The target is a thioredoxin-like fold domain-containing protein from a Sphingomonadales bacterium.

Target sequence: MPIESPKQKLYIELITGSSCPACVTIKERLKTIIDELNPEQINFQEIDVLEEIDYAVELGVINTPAIVLNGKLAFSAVPSLKKLRNTLQDYLK

Starting nanobody, numbered sequentially along the chain: QVQLVESGGGLVQAEGSLRLSCLVSGDTSNAFYMGWYRQAPGKQREFVARIRVFGGPRYADSVRGRFTISKDNSKKTLYLQMGSLQPEDTAVYYCRLNDNSGYWGQGTQVTVSS

This is the structural model for those sequences.
């Protein structure tokens, strides 16, 4: 099964760039929230925009950091911790 | 651990066809996409085709309409059907699985003679 539609899985892609202090902060926040919620139901990947430019453009990313959930751009700016947690919880419902 | 093994490359005349295979082993449950890339002599590795977990296949403009990416989950195999091949398609073709680590196969040579 090389690639399947997810069953009860949330796919999070954090798009980052070079010299991005906000990217470090949001990455740490995401990892903490993932551990709080359900890491076994979450696939998380950090993507360096410079290494995956074609993919980032396909995802609709204009600025970093960006958070992509289940293949759709969800946040183009750093959300509050509360909003981020609530949004991820809704995806895991 | 994921391993990717490409096969199906070879020498083919222009306008010919080949089907590349990528046998996948290991845990792929964390993959975000799989795809094919290629590298011609003296050039950078370039995107050819991709299948995402969310969304349909995507193709580089240079191969759209000639190549088709597909998968057979029962055989744990990703395919690239290449038609209307041209000398410019000559390259080493690499299979990629993109998860946290990002895996590449060893590549398979495709040579298109005129």
């Amino acid at each position: 099964m090389p690639i399947e539609s997810p069953k009860q899985k949330l796919y999070i892609e954090l798009i980052t760039g070079s010299s991005c202090p906000a990217c470090v902060t949001i990455k740490e926040r995401l990892k903490t929230i993932i551990d709080e919620l359900n890491p076994e139901q979450i696939n998380f990947q950090e993507i360096d925009v410079l290494e995956e430019i074609d993919y980032a453009v396909e995802l609709g990313v204009i600025n970093t950091p960006a958070i992509v959930l289940n293949g759709k751009l969800a946040f183009s700016a750093v959300p509050s911790l509360k909003k981020l947690r609530n949004t991820l919880q809704d995806y895991l419902k | 651990q994921v391993q990717l093994v490409e096969s199906g490359g070879g020498l083919v005349q222009a306008e010919g066809s080949l089907r590349l295979s990528c046998l996948v082993s290991g845990d792929t449950s964390n993959a975000f996409y799989m795809g094919w890339y290629r590298q011609a002599p003296g050039k950078q590795r370039e995107f050819v085709a991709r299948i995402r977990v969310f969304g349909g296949p995507r193709y580089a403009d240079s191969v759209r309409g000639r190549f088709t990416i597909s998968k057979d989950n029962s055989k744990k195999t990703l395919y690239l059907q290449m038609g209307s091949l041209q000398p410019e398609d000559t390259a080493v073709y690499y299979c990629r699985l993109n998860d946290n680590s990002g895996y590449w196969g060893q590549g398979t040579q495709v040579t298109v003679s005129s």

All structures and outcomes here come from computation, not from binding measurements.

## Variant 1

The starting binder is the first template. Its N30, in CDR1, rests against target N43, and its R52, in CDR2, against target Y55. What follows from replacing N with Y at position 30 and R with N at position 52?

Prediction: The variant binds far worse and cannot be placed reliably on the target. Either replacement could be responsible, and both are dropped.

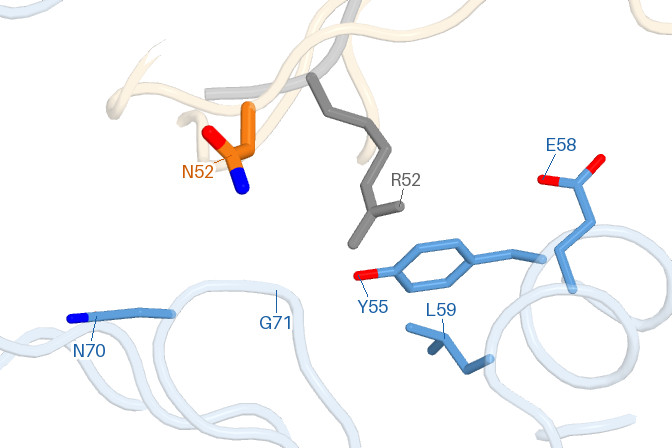
R to N at binder position 52 near target Y55, E58 and L59, with the old side chain gray, the new one orange and target residues blue. The close-ups each come from a single predicted structure, whose polar contacts are dashed; some don't hold up in repeat predictions, and the text doesn't count them.

## Variant 2

Binder N30 touches target N43, while N100, in CDR3, hydrogen-bonds to the backbone of target F44. How does the binder fare with N to S at position 30 and N to Q at position 100?

Prediction: Affinity is higher, and this variant becomes the template. Both new residues only graze the target, but binder V24 now meets target P2 and binder F47 meets target D54. The gain may reflect a shifted fit, though neither replacement can be credited alone.

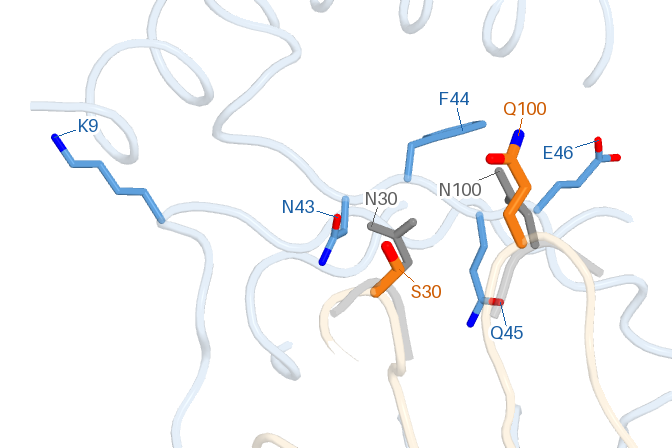
N to S at binder position 30 and N to Q at 100, with target N43, F44 and Q45.

## Variant 3

In CDR2, binder F54 lies against target P6, Y11 and N70. What does F to R at position 54 do?

Prediction: It greatly destabilizes the complex, leaving no dependable binding mode. A flexible, charged chain is probably a poor substitute for a flat ring against proline and tyrosine. F54 stays.

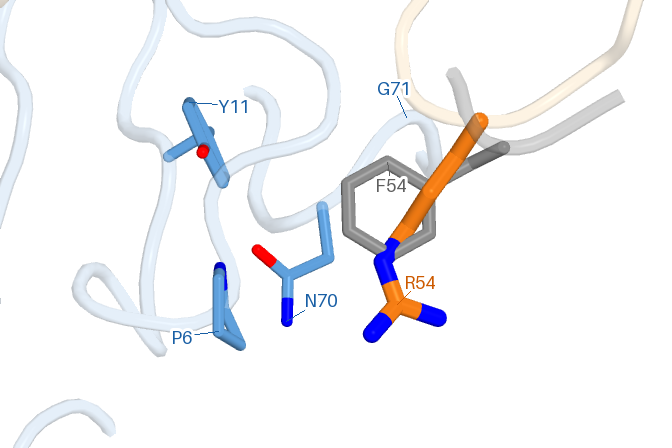
F to R at binder position 54, with target P6, Y11, N70 and G71.

## Variant 4

Binder Y33, in CDR1, hydrogen-bonds to target E52 and leans on target Y55. What is the effect of Y to F at position 33, which removes just the hydroxyl?

Prediction: The variant binds much worse and is set aside. F33 only brushes target Q45, and binder N98 also loses its hydrogen bond to target E52. The hydroxyl seems to hold the ring in place between the target's E52 and Y55.

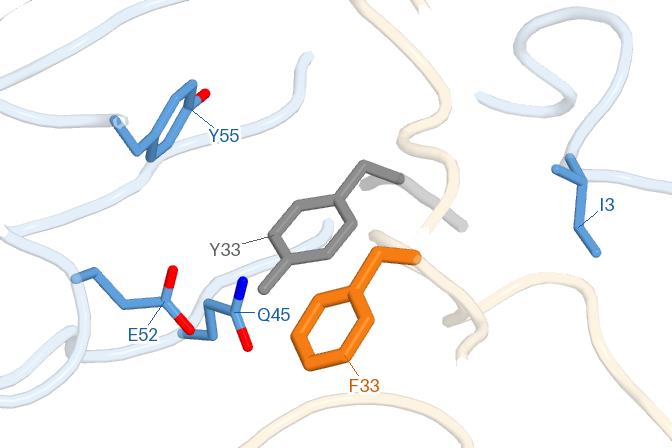
Y to F at binder position 33, with target Q45, E52 and Y55.

## Variant 5

Binder F32, in CDR1, covers target Y11, I12, E13, N43, F44 and Q45, all on strands. Binder N98, in CDR3, hydrogen-bonds to target Q45 and E52. What comes of F to Y at position 32 together with N to A at position 98?

Prediction: Affinity is lower, so the template is unchanged. Y32 moves toward target I47, E52 and Y55, keeping only Q45 of its former partners, and A98 has no side-chain group for hydrogen bonding. Either change could account for the loss.

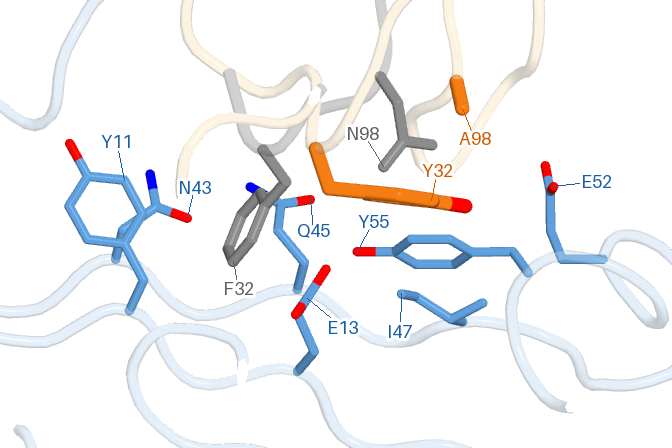
F to Y at binder position 32 and N to A at 98, with target Y11, Q45, I47, E52 and Y55.

## Variant 6

The template's N98 bonds to target Q45 and E52. How does N to L at position 98 fare on its own?

Prediction: The complex is strongly destabilized, and its arrangement becomes uncertain. Leucine is close to asparagine in size but nonpolar, which suggests that this spot needs a hydrogen-bonding side chain. The replacement is dropped.

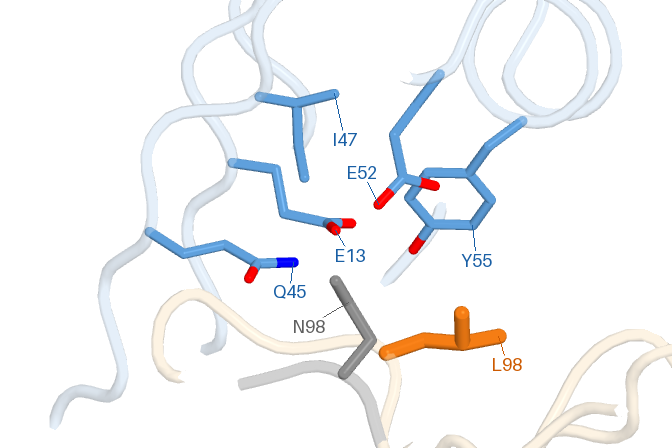
N to L at binder position 98, laid onto the template's pose, with target Q45 and E52.

## Variant 7

Binder F32 spans the target's strands, with E13 among its neighbors. What happens with F to K at position 32?

Prediction: Binding is far worse, and no trustworthy placement emerges. Lysine could in principle pair with a glutamate, but its narrow chain probably cannot cover the surface that the ring does. F32 is kept.

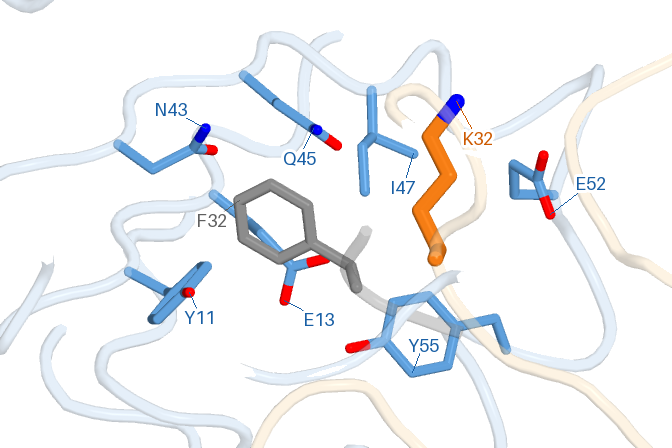
F to K at binder position 32, with target Y11, E13, N43 and Q45.

## Variant 8

Binder Y33 engages both E52 and Y55 of the target. What does Y to M at position 33 bring?

Prediction: Affinity is much lower, and Y33 stays. M33 still touches target Y55 but makes no hydrogen bond to target E52. Binder R50 and R96 form new salt bridges to target E52 and E51, respectively, yet these apparently cannot make up for the tyrosine.

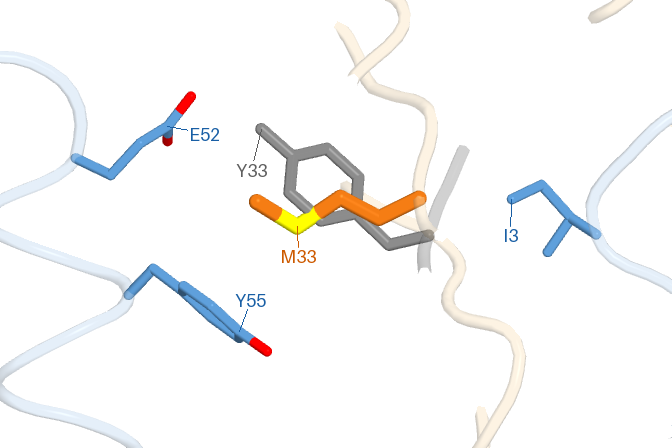
Y to M at binder position 33, with target I3, E52 and Y55.

## Variant 9

Binder T28, in CDR1, makes light contact with M1 and P2 at the target's N-terminus. How does T to I at position 28 affect binding?

Prediction: The variant binds worse and is not kept. I28 only skims target E4, while binder V24 and M34 lose touch with target P2, although binder I51 reaches target I3. The larger nonpolar side chain may unsettle the fit around the N-terminus.

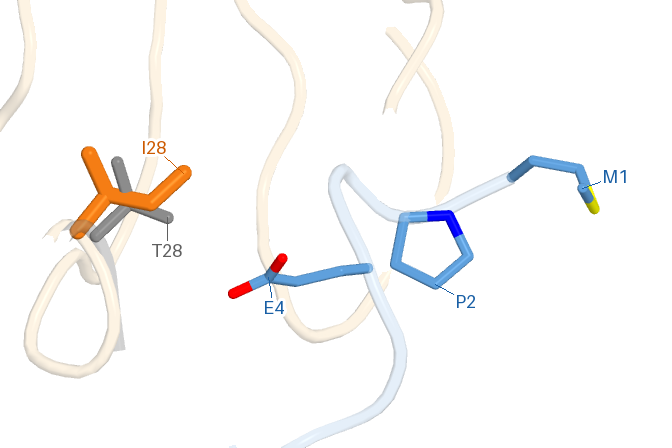
T to I at binder position 28, with target M1, P2 and E4.

## Variant 10

The template's Y33 sets its ring against target Y55 and bonds to target E52. What about Y to I at position 33?

Prediction: The replacement severely destabilizes the complex, with no reliable docking arrangement, and is discarded. Like phenylalanine and methionine, isoleucine lacks the hydroxyl, so the three results together point to the bond with target E52 as important.

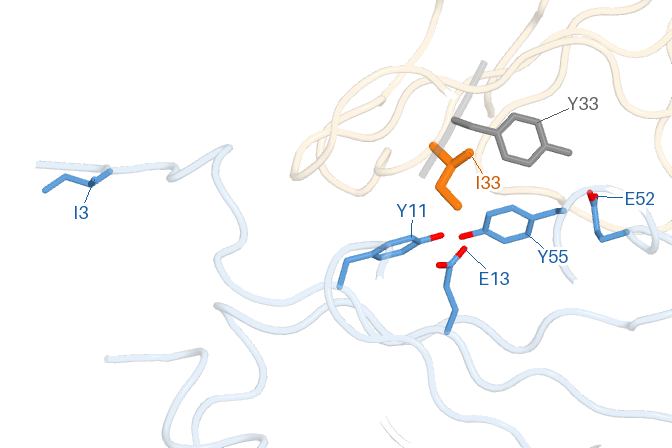
Y to I at binder position 33, with target E52 and Y55.

## Variant 11

Binder R50, in CDR2, forms salt bridges with D54 and E58 on a target helix and touches Y55 between them. Binder F54 meets target P6, Y11 and N70. What results from R to W at position 50 plus F to L at position 54?

Prediction: Affinity is far lower, and the binder's position is unresolved. One replacement removes a positive charge and the other an aromatic ring, but their effects cannot be separated. Neither is carried forward.

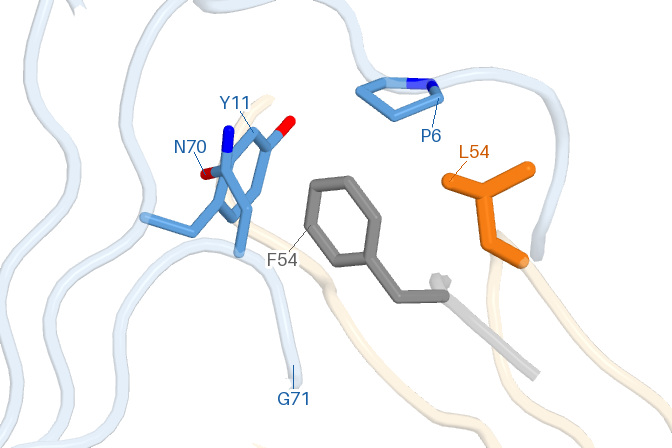
F to L at binder position 54, laid onto the template's pose, with target P6, Y11, N70 and G71.

## Variant 12

Binder N98 hydrogen-bonds to target Q45 and E52. What does N to K at position 98 do?

Prediction: It stabilizes the complex, and this variant is the new template. K98 gives up the bond to target E52 but both bonds to target Q45 and lies along it. Binder S30 also takes over from S29 a backbone hydrogen bond to target N43. Lysine plausibly suits the spot because it offers the polar tip that leucine lacks, with a positive charge near an acidic surface.

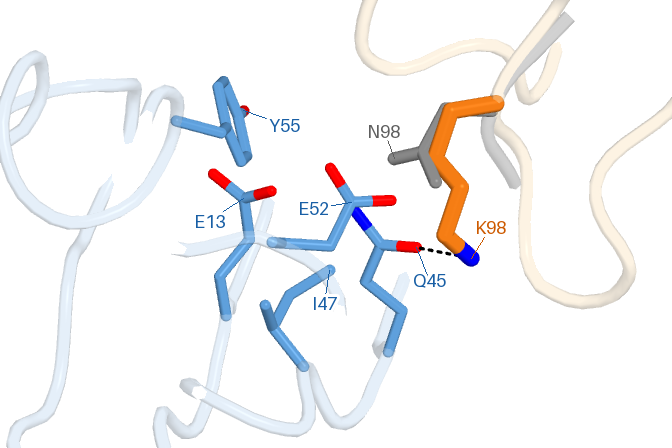
N to K at binder position 98, with target E13, Q45, I47 and E52.

## Variant 13

Binder D99, in CDR3, has only slight contact with target Q45. What is the effect of D to S at position 99?

Prediction: The variant binds worse, so D99 remains. S99 grazes target Q45 just as lightly, and binder M34 regains a contact with target I3. These contacts do not explain the loss.

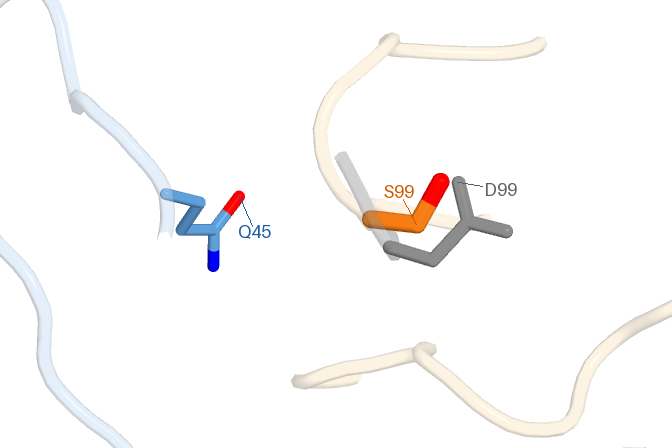
D to S at binder position 99, with target Q45.

## Variant 14

In the current template, binder R50 lies against target Y55 and forms a salt bridge with target E58. How does R to L at position 50 fare?

Prediction: Affinity is much lower, and the replacement is dropped. L50 keeps the contact with target Y55 but loses the salt bridge, while binder F32 slides from target Y11 and E13 toward target I47 and Y55. The charge pair may help hold the whole binder in register.

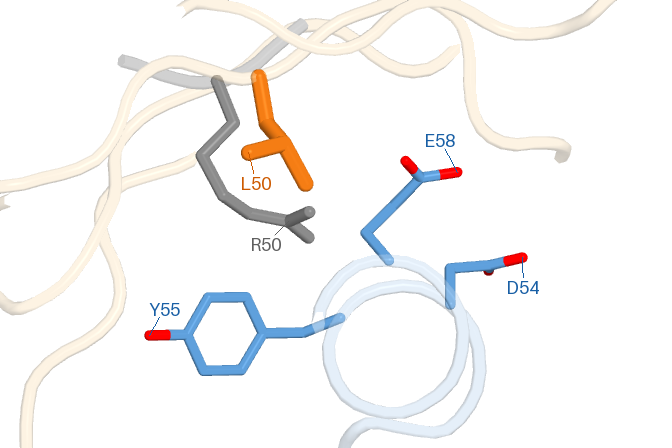
R to L at binder position 50, with target D54, Y55 and E58.

## Variant 15

Binder R52 now touches target Y55, E58 and L59, and forms a salt bridge with that E58. What follows from R to Y at position 52?

Prediction: The complex is greatly destabilized, so R52 stays. Y52 hydrogen-bonds to target E13 and Y55 and reaches target G71, but leaves target E58 and L59. New hydrogen bonds apparently do not compensate for losing a long, positive side chain beside the acidic helix.

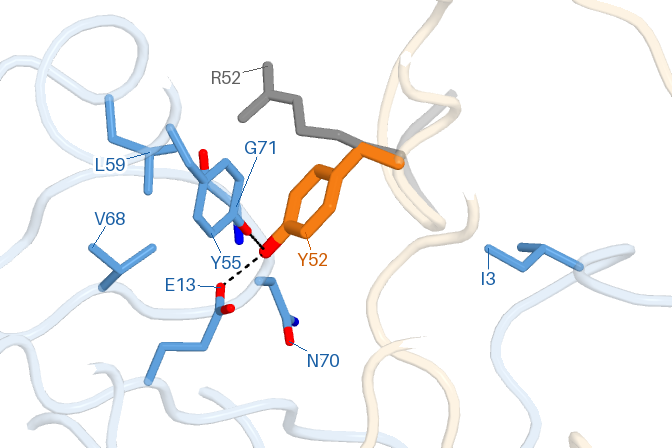
R to Y at binder position 52, with target E13, Y55, L59 and G71.

## Variant 16

Binder F32 covers target Y11, E13 and N43 through Q45, while binder Y33 engages target E52 and Y55. What happens with F to W at position 32 and Y to M at position 33?

Prediction: The variant binds far worse and is set aside. W32 hydrogen-bonds to target Q45, which binder K98 no longer holds, and M33 hardly meets the target. Methionine at 33 was already costly alone in an earlier template, so the tryptophan's own effect is unclear.

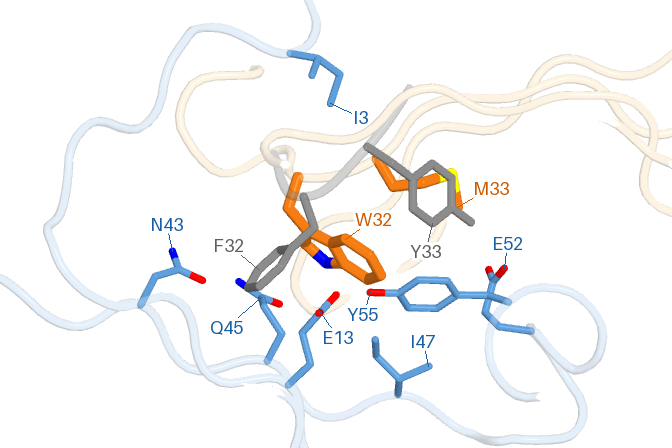
F to W at binder position 32 and Y to M at 33, with target E13, Q45, I47, E52 and Y55.

## Variant 17

Binder R50 pairs with target E58 and rests on target Y55. What does R to V at position 50 do?

Prediction: Affinity is far lower, and R50 is retained. V50 scarcely reaches target Y55, and binder R52 also loses its salt bridge to target E58, although binder R58 gains one. As with leucine, the likely problem is a shorter, uncharged side chain facing an acidic helix.

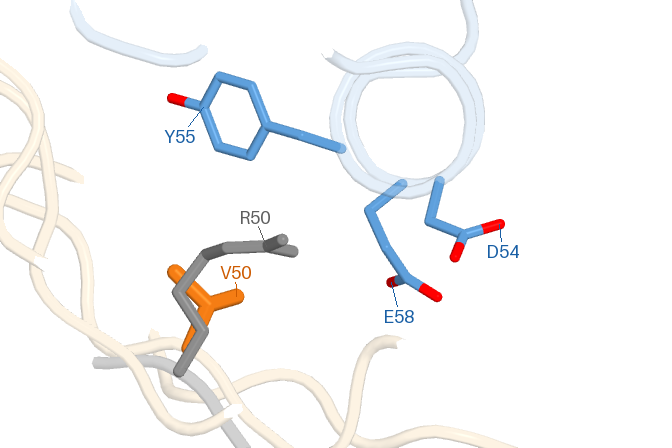
R to V at binder position 50, with target D54, Y55 and E58.

## Variant 18

Binder S30 hydrogen-bonds through its backbone to target N43. How does S to R at position 30 affect the complex?

Prediction: The variant binds better and becomes the template. R30 keeps the backbone bond, lies against target Q8 and N43, and adds a hydrogen bond to the backbone of target I42. Its length probably lets it reach partners that serine cannot.

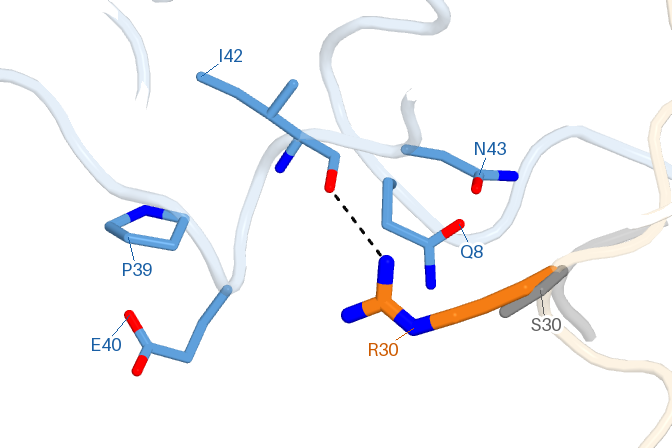
S to R at binder position 30, with target Q8, I42 and N43.

## What the target wants from a binder

Variant 18 is the best design overall, with a confidently modelled interface and far higher predicted affinity than the start. It carries N to R at position 30 (by way of S), N to K at position 98 and N to Q at position 100.

Final sequence: QVQLVESGGGLVQAEGSLRLSCLVSGDTSRAFYMGWYRQAPGKQREFVARIRVFGGPRYADSVRGRFTISKDNSKKTLYLQMGSLQPEDTAVYYCRLKDQSGYWGQGTQVTVSS

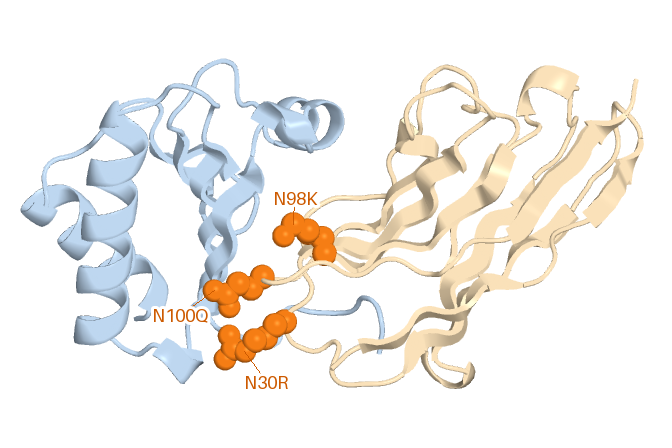
The whole final complex, with the target pale blue, the binder pale orange and side chains that differ from the start as orange spheres.

The predictions favor aromatic residues at three binder positions: F32 across the target's strands, F54 against target P6 and Y11, and Y33 beside target Y55, with its hydroxyl bonded to target E52. They favor arginine at binder positions 50 and 52, facing the acidic helix around target Y55 and E58. Long, positive side chains that donate hydrogen bonds also suit binder position 30, near target I42 and N43, and position 98, against target Q45. Binder T28 and D99 are preferred to the one alternative tried at each, while the contribution of Q100 is never isolated.

The predictions argue against removing the hydroxyl at binder position 33, putting uncharged residues at 50 or 52, or placing leucine at 98. Positive charge does not help everywhere on this acidic surface: exchanging the ring at binder position 32 for lysine, or at 54 for arginine, is predicted to weaken binding greatly.